# Antibody Fv variants against a bacterial anti-anti-sigma factor

Target, a bacterial anti-anti-sigma factor: MSEVFKVTSRQAGKFIVIAVEGYINNLAGEKVLDEFNRRTAEGYRHFVLNLEKTQLVNSIGVSILIEMIEKTQEFNGSLAFCSLLPIIAKTFKIMGLTQYARVYETEAEAIAG

Starting Fv, numbered sequentially along its heavy and light chains: VH: QVQLKESGPGLVAPSQSLSITCTVSGFSLTDHSVHWVRQPPGKGLEWLGVIWSSGRTNYNSALMSRLSINRDNSKSQVFLKLNSLQTDDTAIYYCARRGGRQGLSFYYWGQGTLVTVSA VL: DIQMTQSPASLSASVGETVTITCRASENIGILLAWYQHKQGKSPQLLVYNAFNFAEGVPSRFSGSGSGTQFSLKINSLQPEDFGSYYCQHRSTNSVTFGGGTKLEIK

Folding the sequences together gives this model.
Amino acid sequence: MSEVFKVTSRQAGKFIVIAVEGYINNLAGEKVLDEFNRRTAEGYRHFVLNLEKTQLVNSIGVSILIEMIEKTQEFNGSLAFCSLLPIIAKTFKIMGLTQYARVYETEAEAIAG
Amino acid sequence: QVQLKESGPGLVAPSQSLSITCTVSGFSLTDHSVHWVRQPPGKGLEWLGVIWSSGRTNYNSALMSRLSINRDNSKSQVFLKLNSLQTDDTAIYYCARRGGRQGLSFYYWGQGTLVTVSA
Amino acid sequence: DIQMTQSPASLSASVGETVTITCRASENIGILLAWYQHKQGKSPQLLVYNAFNFAEGVPSRFSGSGSGTQFSLKINSLQPEDFGSYYCQHRSTNSVTFGGGTKLEIK
């Protein structure tokens, strides 16, 4: 059985880096949100989503990412994206996410910022 | 089940202060912000401000000198205070909460409470 | 702050007609725009979020469209319950802005 979707996270200083592989649709987006919520419950408030291996995102997936941005506003934290494939970067720009969350070329830049 | 309910004084004299309570249930104030919106008679909706789950606030810039929002998390209550009332502060006052998948949109609303500012 | 300009301010139409209400943002807001219905004596009700996504329970005769600075709410085949006021809404980082509203009245 091949798993086409994977979400993991790790601490990098004050940040939690959430790495996402595959296609962010409604089901996958819920797992990303679950990992985000788990780390929020542990007291972390600053997040970087590393989408280096994220190949696709649909509108439901984007809505879930918007929910995550909303939640960081709730607790005065931060959420940024990094390492976007060109199609993902274009989708985020068209949908307005780049106005509400920073996008970095690399994870190193995102956790330095 | 998420619910919000406003409770206010009804009638208030000009130059006095308005206090309205939003009592919430089905969620914790430490997890979700609560927003205030009003509608003067015959006019549109006007956002007043927000208290975030952190306790931080933001206010409509036109009203921020007269407006404060506070809360009591243990009682699940959010308080709106508006000072130096004028007759054009007459409005239906709502508290509202954002929905999850609806992102920045207000999915949950209280029933509203009418406040009339009249001598 | 971002300003939201709605047009028309009021609109008269008959049951069965199709109407379109527009909303213009003073700067690019992507798709981060919502539409609300507000009937006298009731709380506002979310109809559309993210420009074109339906809130739960909203009839399919409603549709939202647009991105950037120009947005529309279309109501096909008006029903008696659709008369009331409609508001667009955008939220910035620190504030929320409603459009001026459109009052939809029975002709």

All structures and binding effects here are computed rather than measured, and may be mistaken.

## Heavy CDR2

Predicted affinity after heavy p.Arg56Trp stands far below that of the parent, here the starting Fv. Heavy Arg56 hydrogen-bonds to the backbone of target Gln73 and rests against target Asn76, where a helix gives way to a loop. With tryptophan, the complex cannot be modelled reliably, so there are no new contacts to compare. A flexible hydrogen-bond donor probably suits this polar edge better than a broad, rigid ring. Arginine is retained.

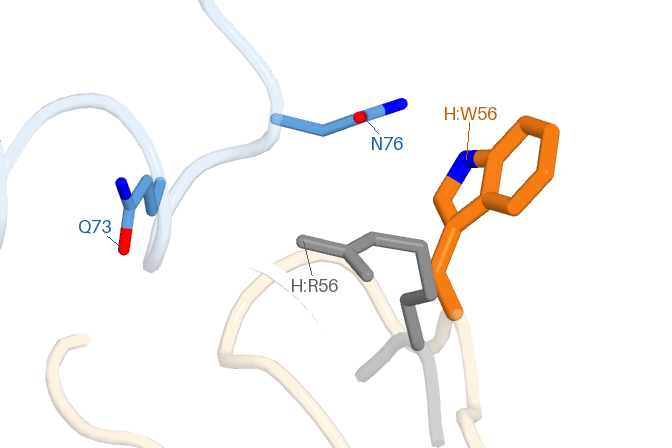
Heavy p.Arg56Trp near target Gln73 and Asn76, with the old side chain in gray, the new one in orange and target residues in blue. Only one of the repeated predictions is pictured each time, with dashes for its possible hydrogen bonds; the description keeps to bonds found in a majority of the models.

Heavy p.Ser53Gly can be regarded as a predicted upgrade to binding. The serine lies against target Glu74 and hydrogen-bonds to its backbone, whereas glycine uses its own main chain to bond to both the backbone and the side chain of that glutamate. Elsewhere, heavy Leu104 gains contact with target Tyr100, light Leu32 with target Gly96, and light Phe52 with target Ser59. Removing the side chain may let the loop settle closer to the helix end. This variant becomes the parent.

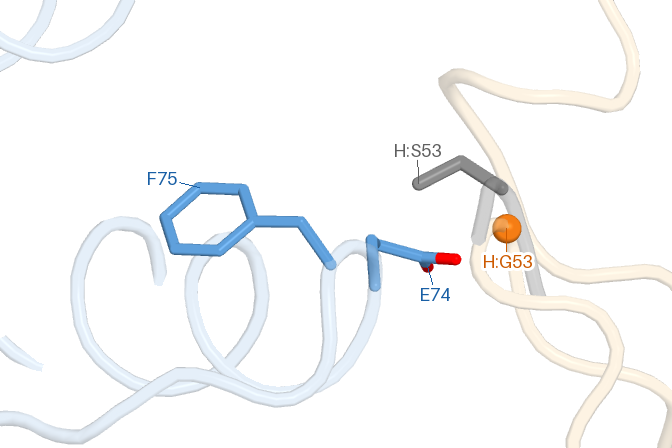
Heavy p.Ser53Gly beside target Glu74 and Phe75.

## The CDR3 loops and the light-chain flank

What heavy p.Gly100Glu + light p.Thr93Lys does, in essence, is boost predicted binding. In light CDR3, Thr93 simply leans on target Tyr100. The longer lysine lies along both target Gln73 and Tyr100, bonding to the former through its main chain and to the backbone of the latter through its side chain. In heavy CDR3, Gly100 only grazes target Glu67, and glutamate places a like charge near it, which would ordinarily be unfavorable.

Around these sites, heavy Arg98 gains a salt bridge to target Glu67, heavy Arg101 a main-chain hydrogen bond to the same residue, and heavy Trp52 a contact with target Glu70. Heavy Arg101 parts from target Ile64, and light Phe52 slips from target Ser59. The lysine offers the more obvious chemical rationale, but neither mutation is tested alone, so the gain belongs to the pair. Both pass into the new parent.

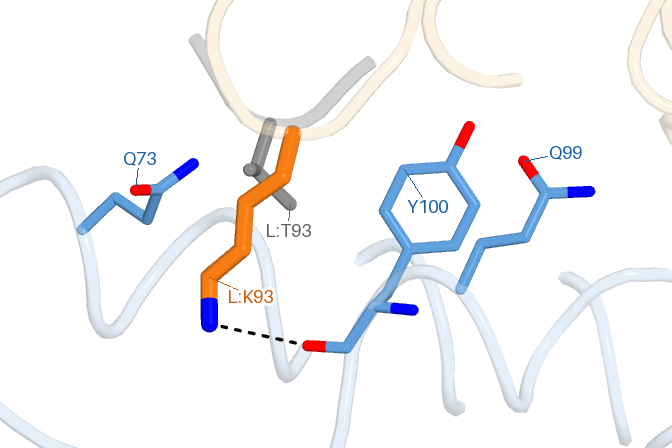
Light p.Thr93Lys with target Gln73, Gln99 and Tyr100.

Modelled affinity after heavy p.Arg101Asn falls below that of the parent. From CDR3, the arginine forms salt bridges with target Glu30 and Glu67. Asparagine preserves the main-chain hydrogen bond to Glu67 but is too short and lacks the charge to replace those bridges. This acidic patch appears to favor a long, positive side chain, and arginine stays.

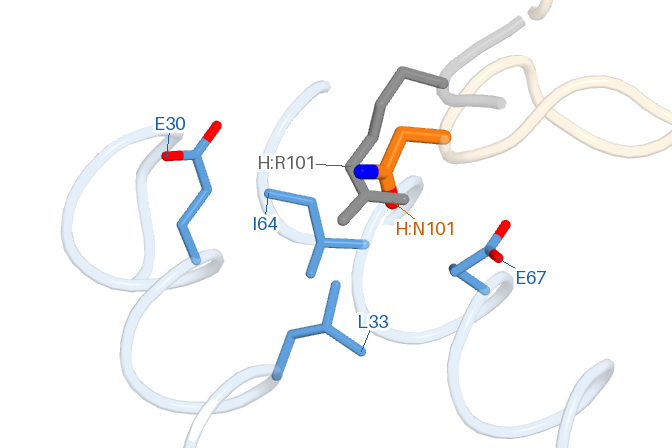
Heavy p.Arg101Asn with target Glu30, Leu33, Ile64 and Glu67.

Light p.Ile29Val is best viewed as neutral for predicted binding. In CDR1, the isoleucine makes only glancing contact with target Met95, Gly96 and Gln99, and the shorter valine brushes Gln99 alone. There seems to be little packing to lose here. The parent is unchanged.

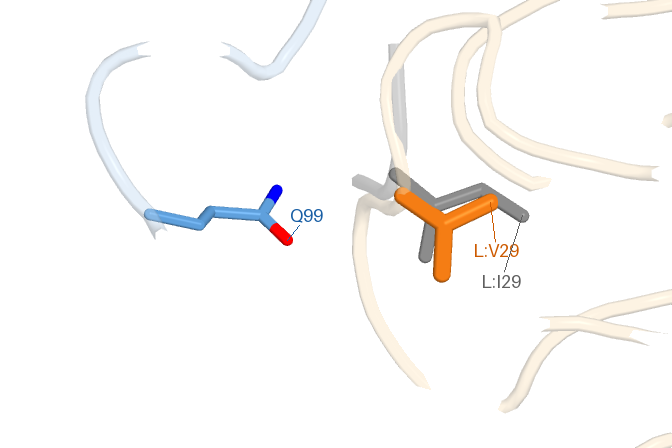
Light p.Ile29Val near target Gln99.

The computed effect of heavy p.Gly103His is to reduce binding. The main chain of this CDR3 glycine hydrogen-bonds to target Glu67, which histidine scarcely reaches. Heavy Arg98 also abandons Glu67 for target Gln73 and Glu74, heavy Trp52 leaves target Glu70, and heavy Arg56 loses its bond to Gln73. Heavy Gly53 gains a bond to the Glu74 backbone. The spread of these changes suggests that the added ring shifts the heavy chain along the helix. Glycine is kept.

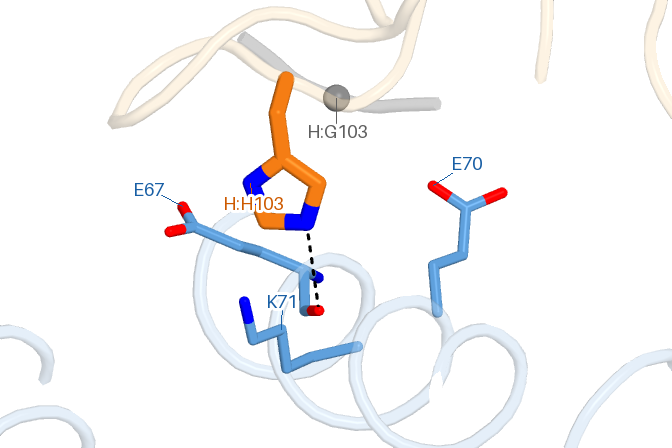
Heavy p.Gly103His with target Glu67, Glu70 and Lys71, the old binder being superimposed on the new pose.

Expected affinity after light p.Phe52Ile stands about level with that of the parent. The CDR2 phenylalanine is by now at the margin of target Ser59, and isoleucine has no persistent contact with the target. Light Leu32 also stops packing against target Ile66, without evident cost. The aromatic ring appears dispensable, but the mutation offers no advantage and is not adopted.

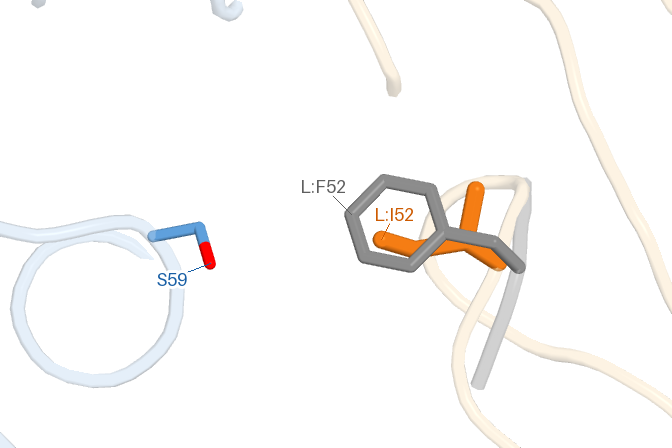
Light p.Phe52Ile near target Ser59.

## Heavy CDR2 and light CDR1

Heavy p.Ser54Thr amounts to a predicted downgrade to binding. Serine pairs its backbone with that of target Glu74 and sits against target Phe75. Threonine retains both interactions and adds contact with target Asn76, so the contacts alone do not explain the decline. Its branched side chain may be awkward in this closely fitted loop. Serine remains.

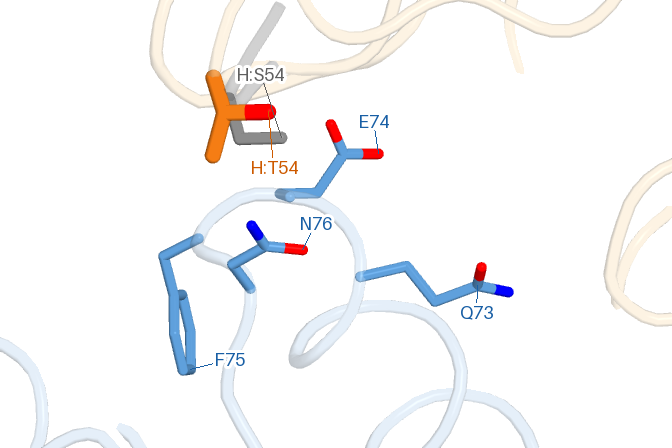
Heavy p.Ser54Thr with target Gln73, Glu74, Phe75 and Asn76.

What heavy p.Gly53His does is sharply reduce predicted binding. The parent's glycine offers a main-chain hydrogen bond to target Glu74, while the histidine variant yields no dependable model of the complex. Given that glycine also outperforms serine, the likely explanation is a shortage of room against the helix end. Glycine stays.

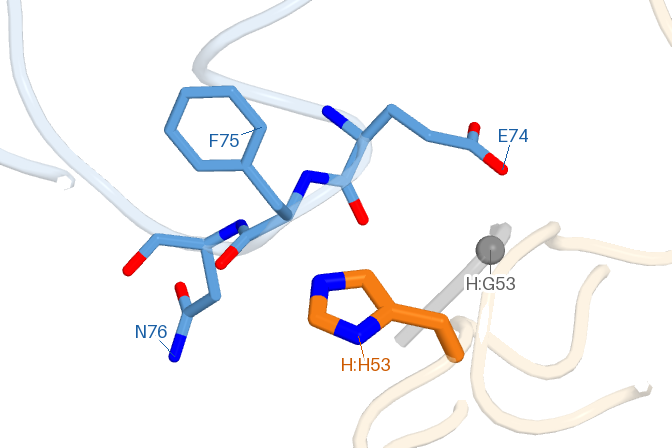
Heavy p.Gly53His beside target Glu74, Phe75 and Asn76.

Predicted affinity after heavy p.Ser54Trp + light p.Gly30Arg lies below that of the parent. Tryptophan keeps the serine's backbone pairing with target Glu74, adds a hydrogen bond to the backbone of target Gln73, and spreads over target Glu74, Phe75 and Asn76. Light Gly30 skims target Ile94, Met95, Gly96 and Gln99; arginine presses on Ile94 and Gly96 but brings its positive charge close to target Lys93.

Heavy Arg56 meanwhile loses its bond to target Gln73, light Ile31 its backbone pairing with target Met95, and light Leu32 its contact with target Ile66. Crowding at heavy position 54 would agree with the threonine result, and charge repulsion is also plausible, but their contributions cannot be separated. Neither mutation is carried forward.

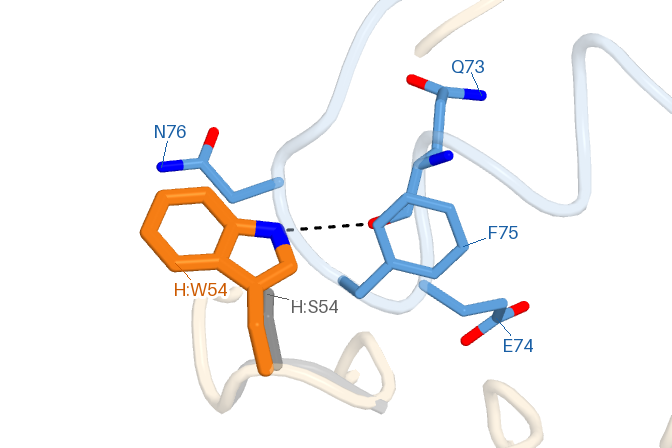
Heavy p.Ser54Trp with target Gln73, Glu74, Phe75 and Asn76.

## Heavy CDR1

Heavy p.His32Asp can be considered a neutral mutation for modelled binding. Histidine makes only faint contact with target Glu74. Aspartate sets a negative charge near that glutamate, and heavy Arg98 loses its salt bridge to target Glu67. Both changes look unfavorable, and the contacts do not reveal why they are tolerated. The parent keeps histidine.

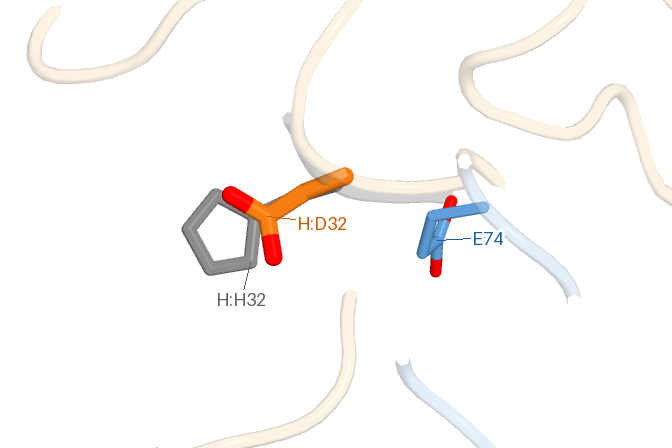
Heavy p.His32Asp near target Glu74.

In effect, heavy p.Thr30Ser leaves predicted binding as it was. Threonine just brushes target Glu74, and serine, a methyl group smaller, makes no lasting contact. The position is probably too peripheral for this difference to matter, and threonine is retained.

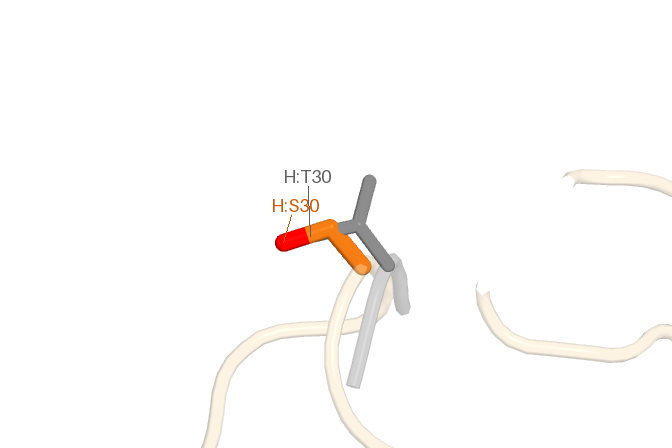
Heavy p.Thr30Ser, with no target residue close enough to be drawn.

## Light CDR1 and heavy CDR2 on either side of the site

Computed affinity after light p.Ile29Gln remains roughly level with that of the parent. Like valine, glutamine reduces the isoleucine's loose contacts with target Met95, Gly96 and Gln99 to a touch on Gln99. The backbone bond between light Ile31 and target Met95 also disappears. Tolerance of both a smaller and a polar residue suggests that this side chain contributes little to the interface. Isoleucine stays.

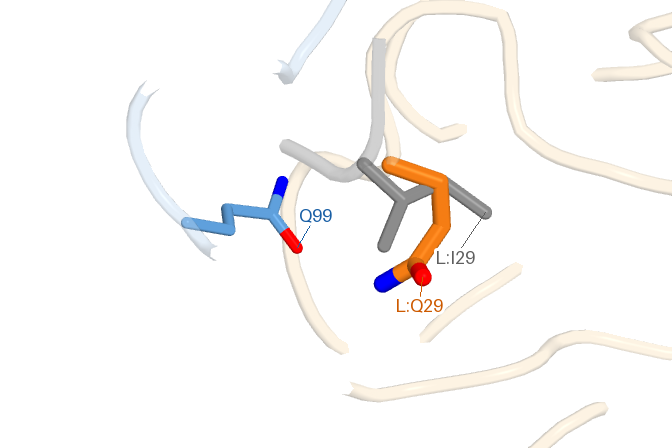
Light p.Ile29Gln near target Gln99.

Light p.Gly30Ala is likewise best read as neutral for expected binding. Alanine skims the same target stretch as glycine, Ile94 to Gly96 and Gln99, and just reaches target Lys93. Light Asn28 and Ile31 lose their main-chain bonds to target Gln99 and Met95, respectively, and light Leu32 leaves target Ile66, while heavy Arg101 regains target Ile64. The light CDR1 loop can apparently loosen somewhat at little net cost. The mutation is not kept.

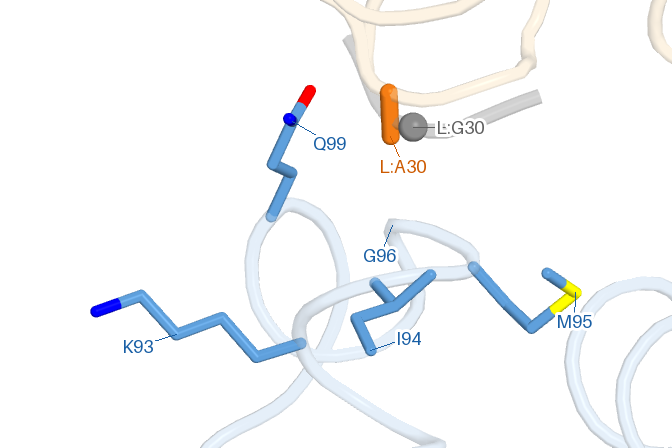
Light p.Gly30Ala with target Lys93, Ile94, Met95, Gly96 and Gln99.

What heavy p.Trp52Arg does, overall, is leave predicted binding about the same. The CDR2 tryptophan covers target Glu70, Gln73 and Glu74. Arginine stays against Gln73 and forms a salt bridge with Glu70, giving up the packing on Glu74. Light Lys93 loses its main-chain bond to target Gln73, and light Phe52 returns to target Ser59. Charge pairing may roughly compensate for the lost aromatic surface. Tryptophan remains in the parent.

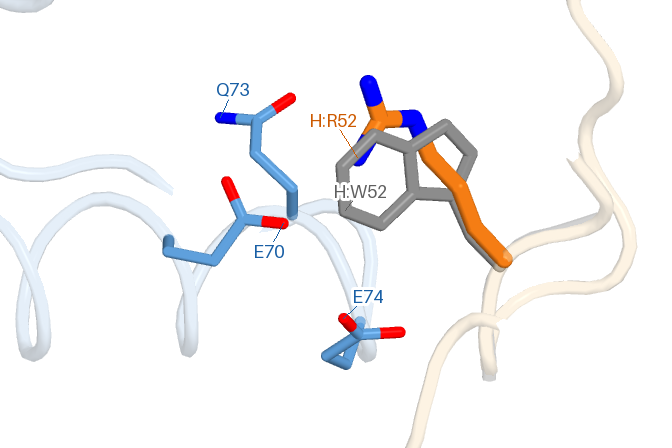
Heavy p.Trp52Arg with target Glu70, Gln73 and Glu74.

Predicted affinity after light p.Leu32Val stands above that of the parent. In CDR1, leucine packs against target Ile66, Gly96 and Tyr100, whereas valine keeps only Tyr100. Reduced contact does not itself explain the gain, although a shorter hydrophobic side chain might fit beside the tyrosine with less strain. The mutation is carried forward.

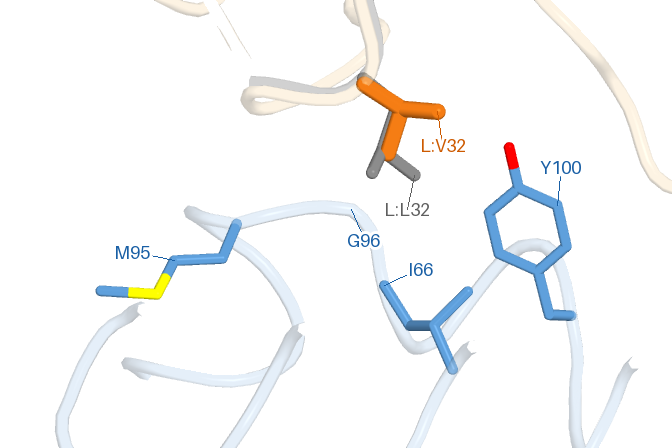
Light p.Leu32Val with target Ile66, Met95, Gly96 and Tyr100.

## The whole interface

The best design carries heavy p.Ser53Gly + heavy p.Gly100Glu + light p.Leu32Val + light p.Thr93Lys. Its interface is modelled with confidence, and its predicted binding is far better than that of the starting Fv.

Final Fv: VH: QVQLKESGPGLVAPSQSLSITCTVSGFSLTDHSVHWVRQPPGKGLEWLGVIWGSGRTNYNSALMSRLSINRDNSKSQVFLKLNSLQTDDTAIYYCARRGERQGLSFYYWGQGTLVTVSA VL: DIQMTQSPASLSASVGETVTITCRASENIGIVLAWYQHKQGKSPQLLVYNAFNFAEGVPSRFSGSGSGTQFSLKINSLQPEDFGSYYCQHRSKNSVTFGGGTKLEIK

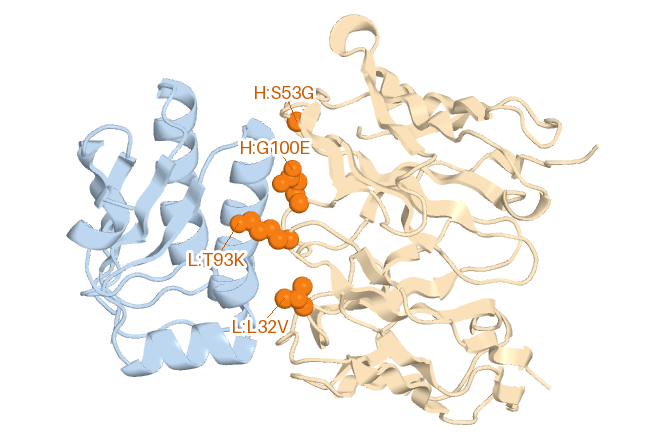
The whole final complex, with the target in pale blue, the binder in pale orange and side chains that differ from the start as orange spheres.

The predictions favor positive charge facing the target's acidic surface. Heavy Arg101 pairs with target Glu30, heavy Arg98 with target Glu67, and light Arg91 with target Glu70, although only Arg101 is tested directly. They also favor small residues where the binder's main chain meets the helix: heavy Gly103 at target Glu67, and heavy Gly53 and Ser54 at target Glu74, which heavy Ser33 also hydrogen-bonds. Beside target Gln73, heavy position 56 favors arginine, while heavy position 52 accepts tryptophan or arginine.

Target Tyr100 anchors the other side, meeting heavy Leu104 and light Val32, Arg91 and Lys93. A compact hydrophobic residue is preferred at light position 32, and light Lys93 is supported only together with heavy Glu100. Heavy positions 30 and 32 and light positions 29 and 52 tolerate the substitutions tried, and light position 30 tolerates alanine. The changes to avoid, on these predictions, are added bulk at heavy positions 53, 54 and 103, a large ring at heavy position 56, and loss of the long, charged side chain at heavy position 101.